# Fitting a nanobody to an Immunity protein 35 domain

A surface that mixes exposed aromatic and aliphatic side chains with polar groups poses a chemical problem. A binder has to cover the greasy parts without leaving the amides, hydroxyls and charges beside them cut off from water and short of partners. The target here, an Immunity protein 35 domain-containing protein from Alphaproteobacteria, presented such a surface.

Target sequence: MNEETATAAFTAFLVRKQTALGEELGRVPIPAERLSAGWAFYYQSSAYLETGNFGDQLVGLGPAVIKDDGTVIEGGSLDRQPEKLLSREG

Starting nanobody: EVQLVESGGGLVQPGGSLRLSCAASGFTLSDYYVSWVRQAPGKGLEWIGRIDTSGTISYNPSLQSLVTISRDNSKNTLYLQMNSLRAEDTATYYCAREDRRTLNLDYWGQGTTVTVSS

Every structure and every effect on binding was computed rather than measured. Residues are numbered sequentially along each chain, not by an antibody scheme.

In the starting model, the nanobody's CDR2 loop lay against target F54, and its framework covered target V59 and L78. CDR3 ran from target V28 and I30, past Y42, Q44 and Q57, to R80. Each variant was made from the best design so far, the incumbent, and compared with it. All edits were to the binder.

## CDR2, CDR3 and the target's aromatic residues

The first variant was R50E/E98D/Y107D. Binder R50 had hydrogen-bonded to target Y48 and the G52 backbone while resting on F54, binder E98 had bonded to target Y48 and Q57, and binder Y107 had leaned on target R80. The combination was predicted to weaken binding. It gave no reliable pose, so its contacts could not be read. Placing E50 near another acid may have been unfavorable, but no single edit could be blamed.

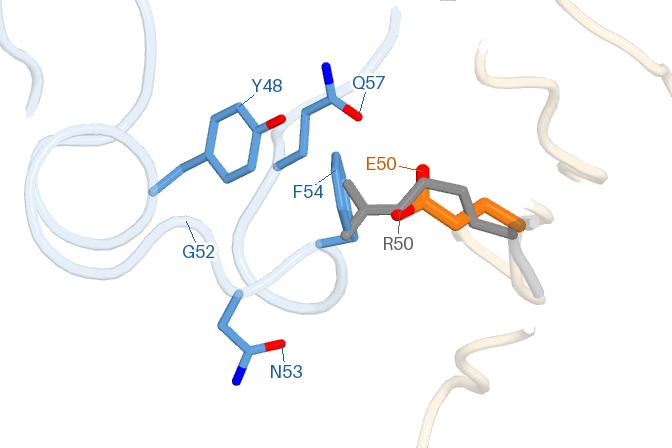
R50E near target Y48, G52, F54 and Q57, with the old side chain in gray, the new one in orange and target residues in blue. The close-ups each come from a single predicted structure, whose polar contacts are dashed; only those that persist from model to model count as bonds in the text.

Y59M replaced a CDR2 tyrosine that only grazed target F54. Predicted binding was essentially unchanged, and the starting design remained the incumbent. The methionine found no lasting contact, suggesting that this position lay outside the working interface.

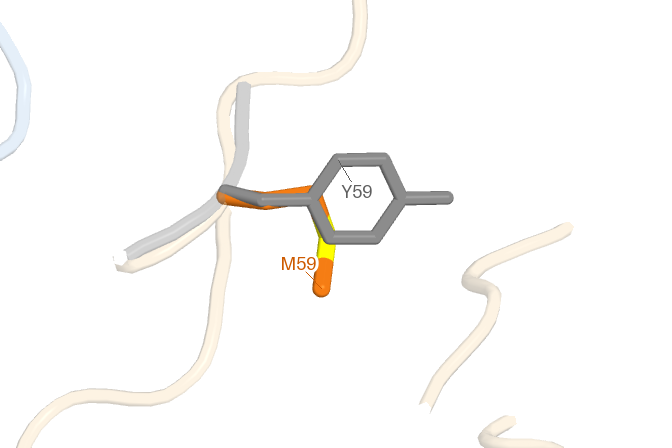
Y59M, with no target residue close enough to be drawn.

E98D, now on its own, shortened the acid that reached target Y48 and Q57. This variant was predicted to bind about as well as the incumbent and was not kept. Aspartate held on to target Q57 but lost Y48, while binder N104 gained a hydrogen bond to the target Y43 backbone. A shorter carboxylate seemed tolerable, which hinted that the earlier triple's trouble involved its other edits.

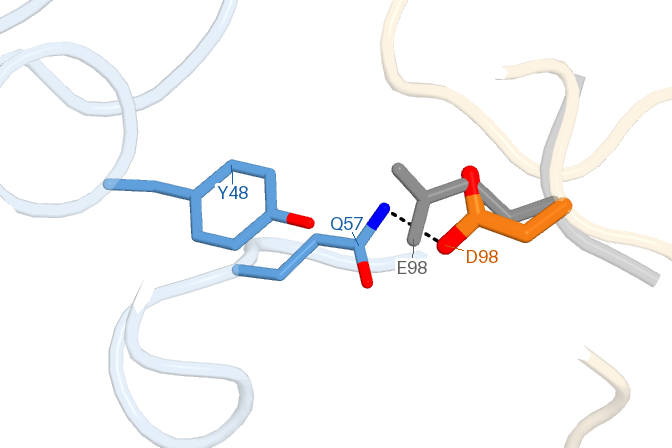
E98D beside target Y48 and Q57.

T102N put an amide in place of the CDR3 threonine that sat against target Y42. The prediction was for weaker binding. The complex could not be modelled with confidence, though asparagine may have lacked the compact, branched shape suited to that spot.

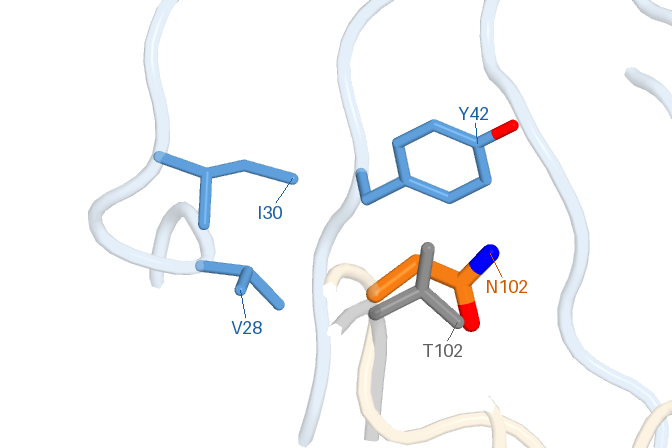
T102N with target V28, I30 and Y42.

E98S exchanged the glutamate bonded to target Y48 and Q57 for a small, neutral side chain. It was predicted to bind worse, and its placement was uncertain. Since aspartate had been tolerated, serine probably lacked the reach or the charge to engage target Q57.

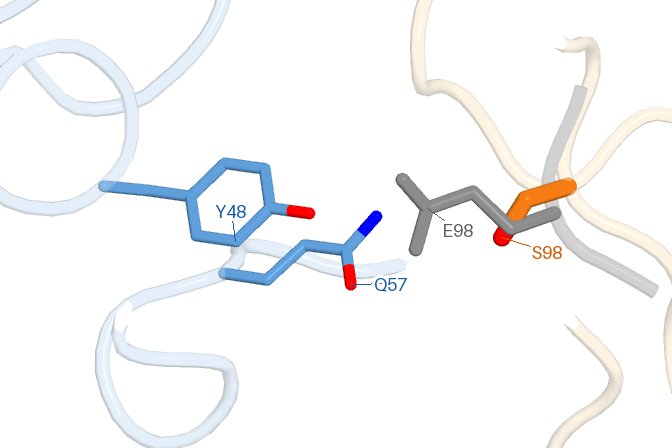
E98S beside target Y48 and Q57.

T102V swapped the threonine's hydroxyl for a methyl group, preserving the shape that met target Y42. The edit was predicted to weaken binding. No dependable pose emerged, but taken with T102N, the result suggested that both the shape and the hydroxyl of threonine mattered.

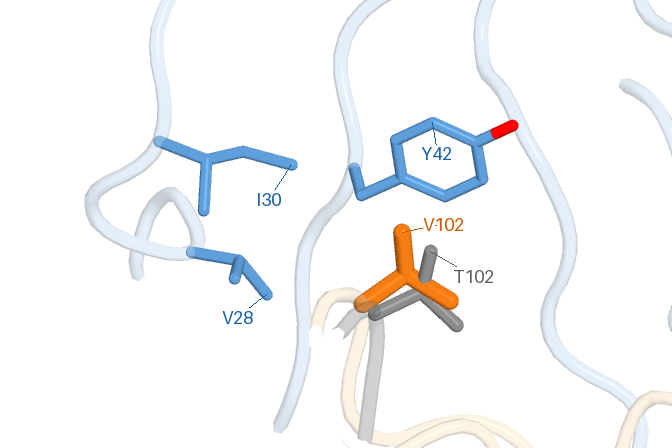
T102V among target V28, I30 and Y42.

S58M lengthened a small CDR2 residue in contact with target F54. This variant was predicted to bind worse, leaving the starting design in place. Methionine often suits an aromatic neighbor, so crowding was one possible cause, but there was no trustworthy structure to check.

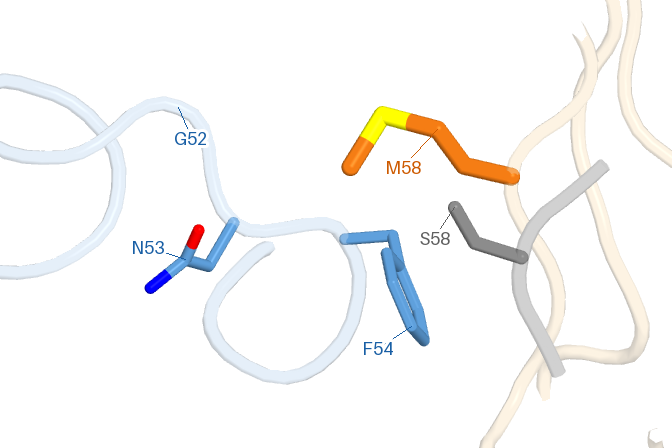
S58M near target G52, N53 and F54.

## Along CDR3, between target Y42 and R80

D106S removed an acid that lay against target R80 and hydrogen-bonded to it through the binder's backbone. The edit was predicted to strengthen binding, and this variant became the incumbent. Serine kept the same contacts, binder W108 gained contact with target V59, and binder W47 lost touch with target G55. The aspartate had shown no salt bridge to the arginine, so its charge may have cost more to strip of water than it returned.

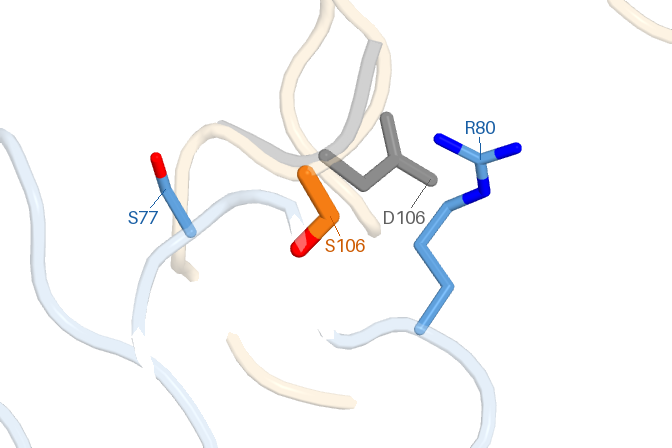
D106S beside target S77 and R80.

N104L, made with S106 in place, replaced an asparagine that hydrogen-bonded to target Q44 and touched L61. Binding was predicted to be far weaker. No credible pose was found, but leucine cannot make that side-chain hydrogen bond, and in this setting it apparently offered too little in exchange.

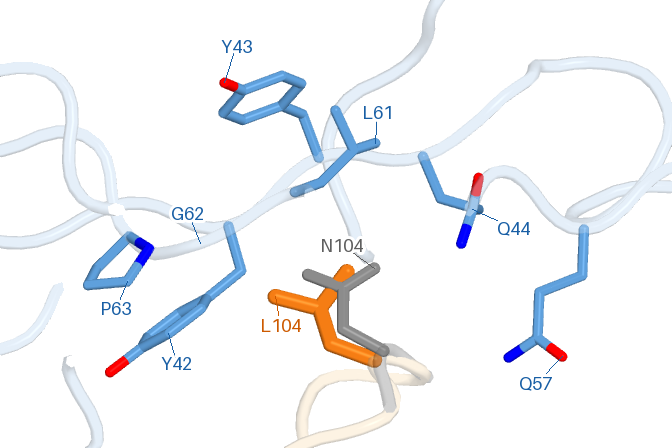
N104L among target Y42, Q44, L61 and G62.

T102I offered a larger branched hydrocarbon where threonine met target Y42. It was predicted to bind far worse. Isoleucine still touched target Y42, binder W47 regained target G55, and binder N104 bonded to the target L61 backbone. These contacts did not explain the loss, although it again fitted a need for threonine's size and hydroxyl.

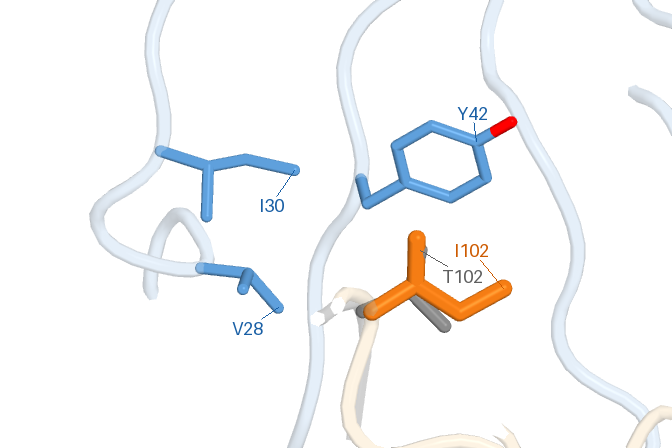
T102I with target V28, I30 and Y42.

T102V was then tried in the D106S background, at the same contact with target Y42. Here it was predicted to weaken binding greatly. Valine kept that contact and brought the same gains elsewhere as isoleucine, but binder E98 lost its bond to target Y48. That bond had been dispensable in E98D, so the missing hydroxyl was the likelier cause, perhaps through an effect on the loop's shape or solvation.

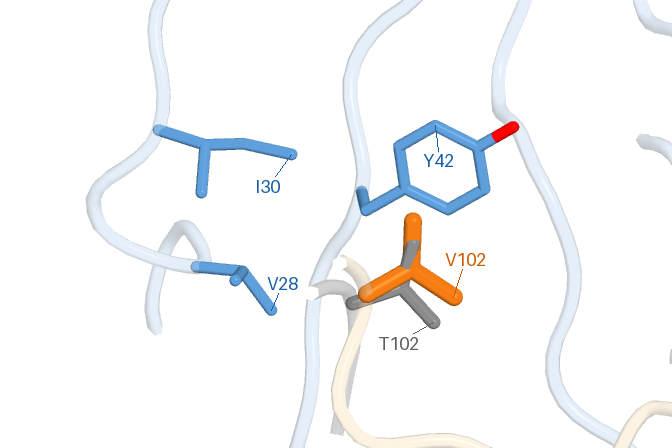
T102V beside target V28, I30 and Y42.

L105N made a polar residue of the leucine resting on target V59. The variant was predicted to bind worse. Asparagine hydrogen-bonded to target Q57, as did binder R50, and binder V37 met target V59. However, position 105 no longer covered that valine, and binder R50 and E98 both let go of target Y48. The new bonds seemingly did not repay these losses.

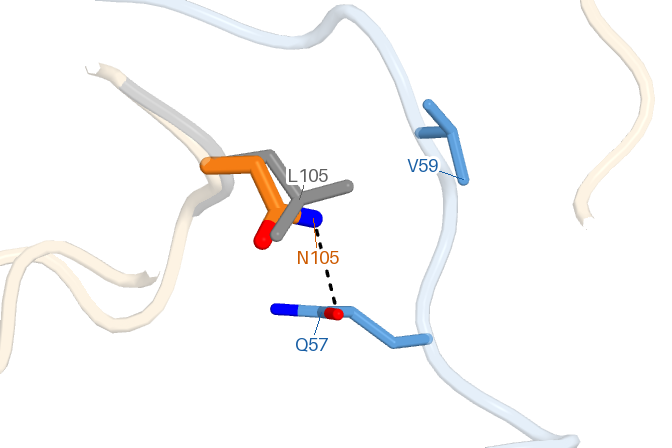
L105N near target Q57 and V59.

L105H put a small polar ring in place of the same leucine on target V59. Weaker binding was predicted, and the D106S design stayed the incumbent. Histidine only brushed target Q57, V59 and S77, and binder R50 lost its bond to target Y48. Like asparagine, it probably gave the valine too little nonpolar cover.

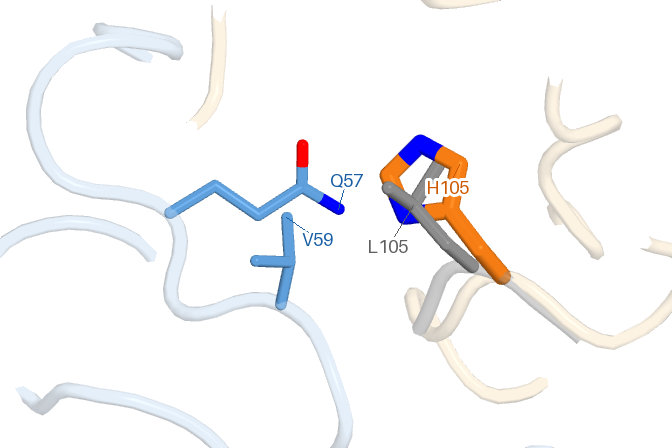
L105H near target Q57 and V59.

## The loops around target Y48, F54 and Q57

R50G/N104L/L105Y edited CDR2 and CDR3 together. Binder R50 had engaged target Y48, G52 and F54, binder N104 had met target Q44 and L61, and binder L105 had covered target V59. The combination was predicted to bind better, and all three edits were carried forward.

Binder G50 scarcely reached target F54, but L104 nestled against target Y42, L61 and G62, and Y105 covered target Q57 and V59 while hydrogen-bonding to the glutamine. Binder Y33, V37 and W47 gained contact with target F54, V59 and G55 respectively, whereas binder E98 lost target Y48. N104L alone had been very damaging, so its effect probably depended on its neighbors. Removing the arginine may, for example, have made room for the tyrosine and let CDR3 settle differently.

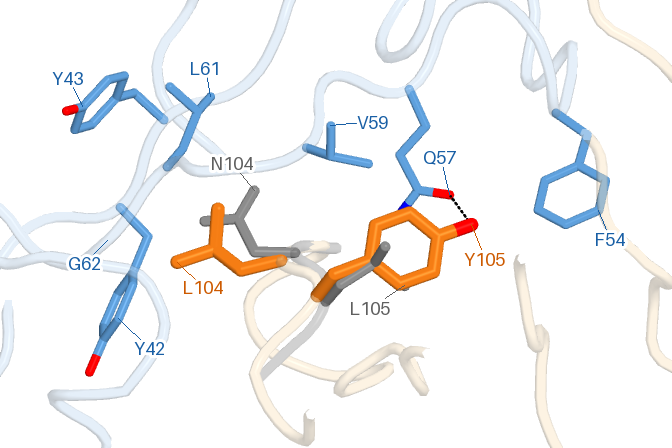
N104L/L105Y with target Y42, F54, Q57, V59, L61 and G62.

In D52E/R101K/L103D, the edited residues were an aspartate that skimmed target F54, an arginine lying on target I30, and a leucine touching target V28 and Y48. Together the edits were predicted to weaken binding sharply. Binder E52 made fuller contact with target F54, but K101 hardly reached target V28 or I30. Binder D103 retained the position's backbone bonds to target Q44 and Q57 and its contact with Y48, yet lost V28. Uncovering the target's aliphatic patch and setting a charge beside it was a plausible cause, though the edits were not tested separately.

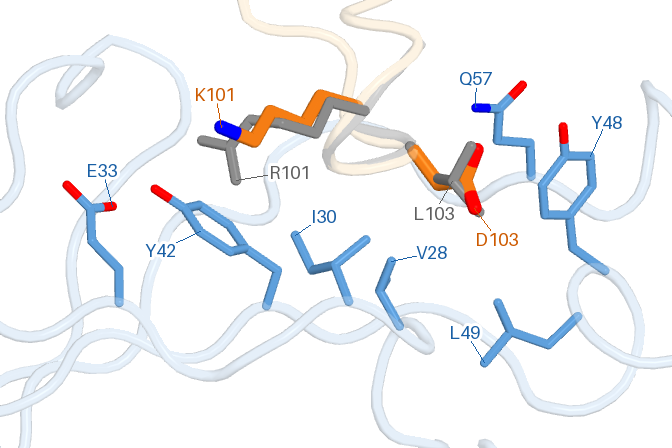
R101K/L103D near target V28, I30, Y42, Y48 and Q57.

Y33I replaced the CDR1 tyrosine that had come to rest on target F54. This variant was predicted to bind far better and became the incumbent. Isoleucine kept that contact, binder W47 gained contact with target V59, and binder E98 recovered its bond to target Y48. The smaller hydrocarbon may have covered the phenylalanine while allowing neighboring residues to seat more closely.

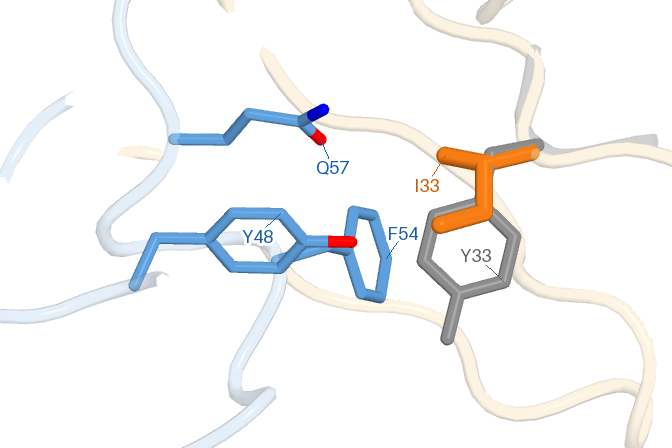
Y33I beside target Y48, F54 and Q57.

Y105L restored the original leucine where tyrosine covered target Q57 and V59 and bonded to Q57. The reversion was predicted to weaken binding greatly. Leucine touched the same residues but made no hydrogen bond. Binder E98 also lost its bonds to target Y48 and Q57, and binder L103 came away from target Y48. Tyrosine thus appeared to supply nonpolar cover while supporting the surrounding polar network.

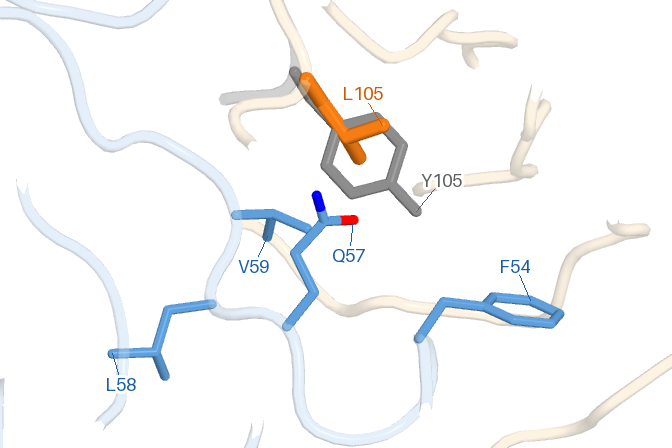
Y105L with target F54, Q57, L58 and V59.

G50R returned arginine to a position where glycine made only glancing contact with target F54. It was predicted to bind far worse, so glycine stayed. The arginine lay against F54 without recovering its original bonds to target Y48 and G52. With binder I33 and Y105 in place, it probably brought bulk and charge that the interface could no longer accommodate.

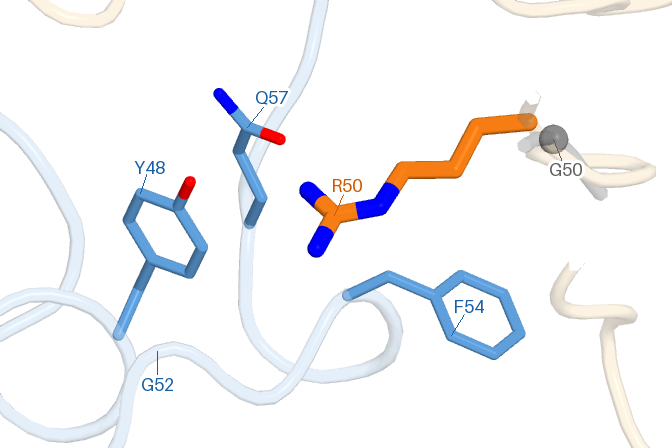
G50R near target Y48, G52, F54 and Q57.

## The whole interface

The best design overall carried Y33I/R50G/N104L/L105Y/D106S. It was predicted to bind far better than the starting nanobody, and its interface was modelled with confidence.

Final sequence: EVQLVESGGGLVQPGGSLRLSCAASGFTLSDYIVSWVRQAPGKGLEWIGGIDTSGTISYNPSLQSLVTISRDNSKNTLYLQMNSLRAEDTATYYCAREDRRTLLYSYWGQGTTVTVSS

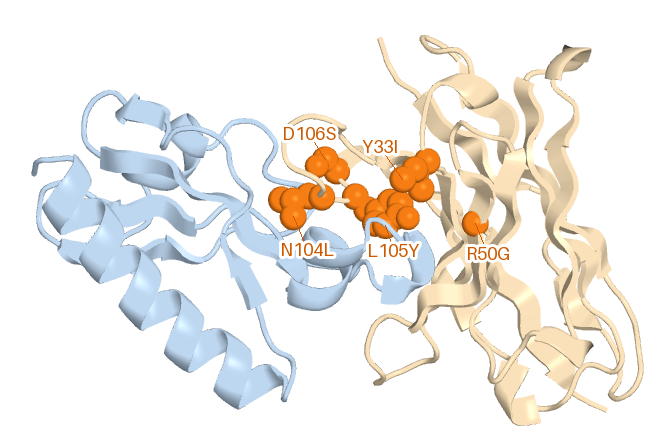
The final complex, with the target in pale blue, the binder in pale orange and the side chains that differ from the start as orange spheres.

The predictions favored close nonpolar cover of the target's hydrophobic residues, with hydrogen bonds maintained around target Q57. At target F54, that meant isoleucine rather than tyrosine at binder position 33, supported by binder W47, D52 and S58. Target V59 was enclosed by binder V37, L45, W47 and Y105, with the tyrosine also bonding to target Q57. Glycine at binder position 50 and leucine at 104 were favored in company with that tyrosine, and the three are best treated as a set.

Elsewhere in CDR3, the predictions favored a carboxylate at 98, threonine at 102, and neutral serine over aspartate at 106. Binder R101 and L103 covered target I30 and V28, while binder Y107 and W108 met target R80, S77 and L78. The choices to avoid in the binder, by these predictions, were methionine at 58, serine at 98, asparagine or a pure hydrocarbon at 102, leucine at 104 on its own, and asparagine or histidine at 105. Both combinations that added acidic residues were also disfavored, as was returning to R50 or L105 once their surroundings had changed.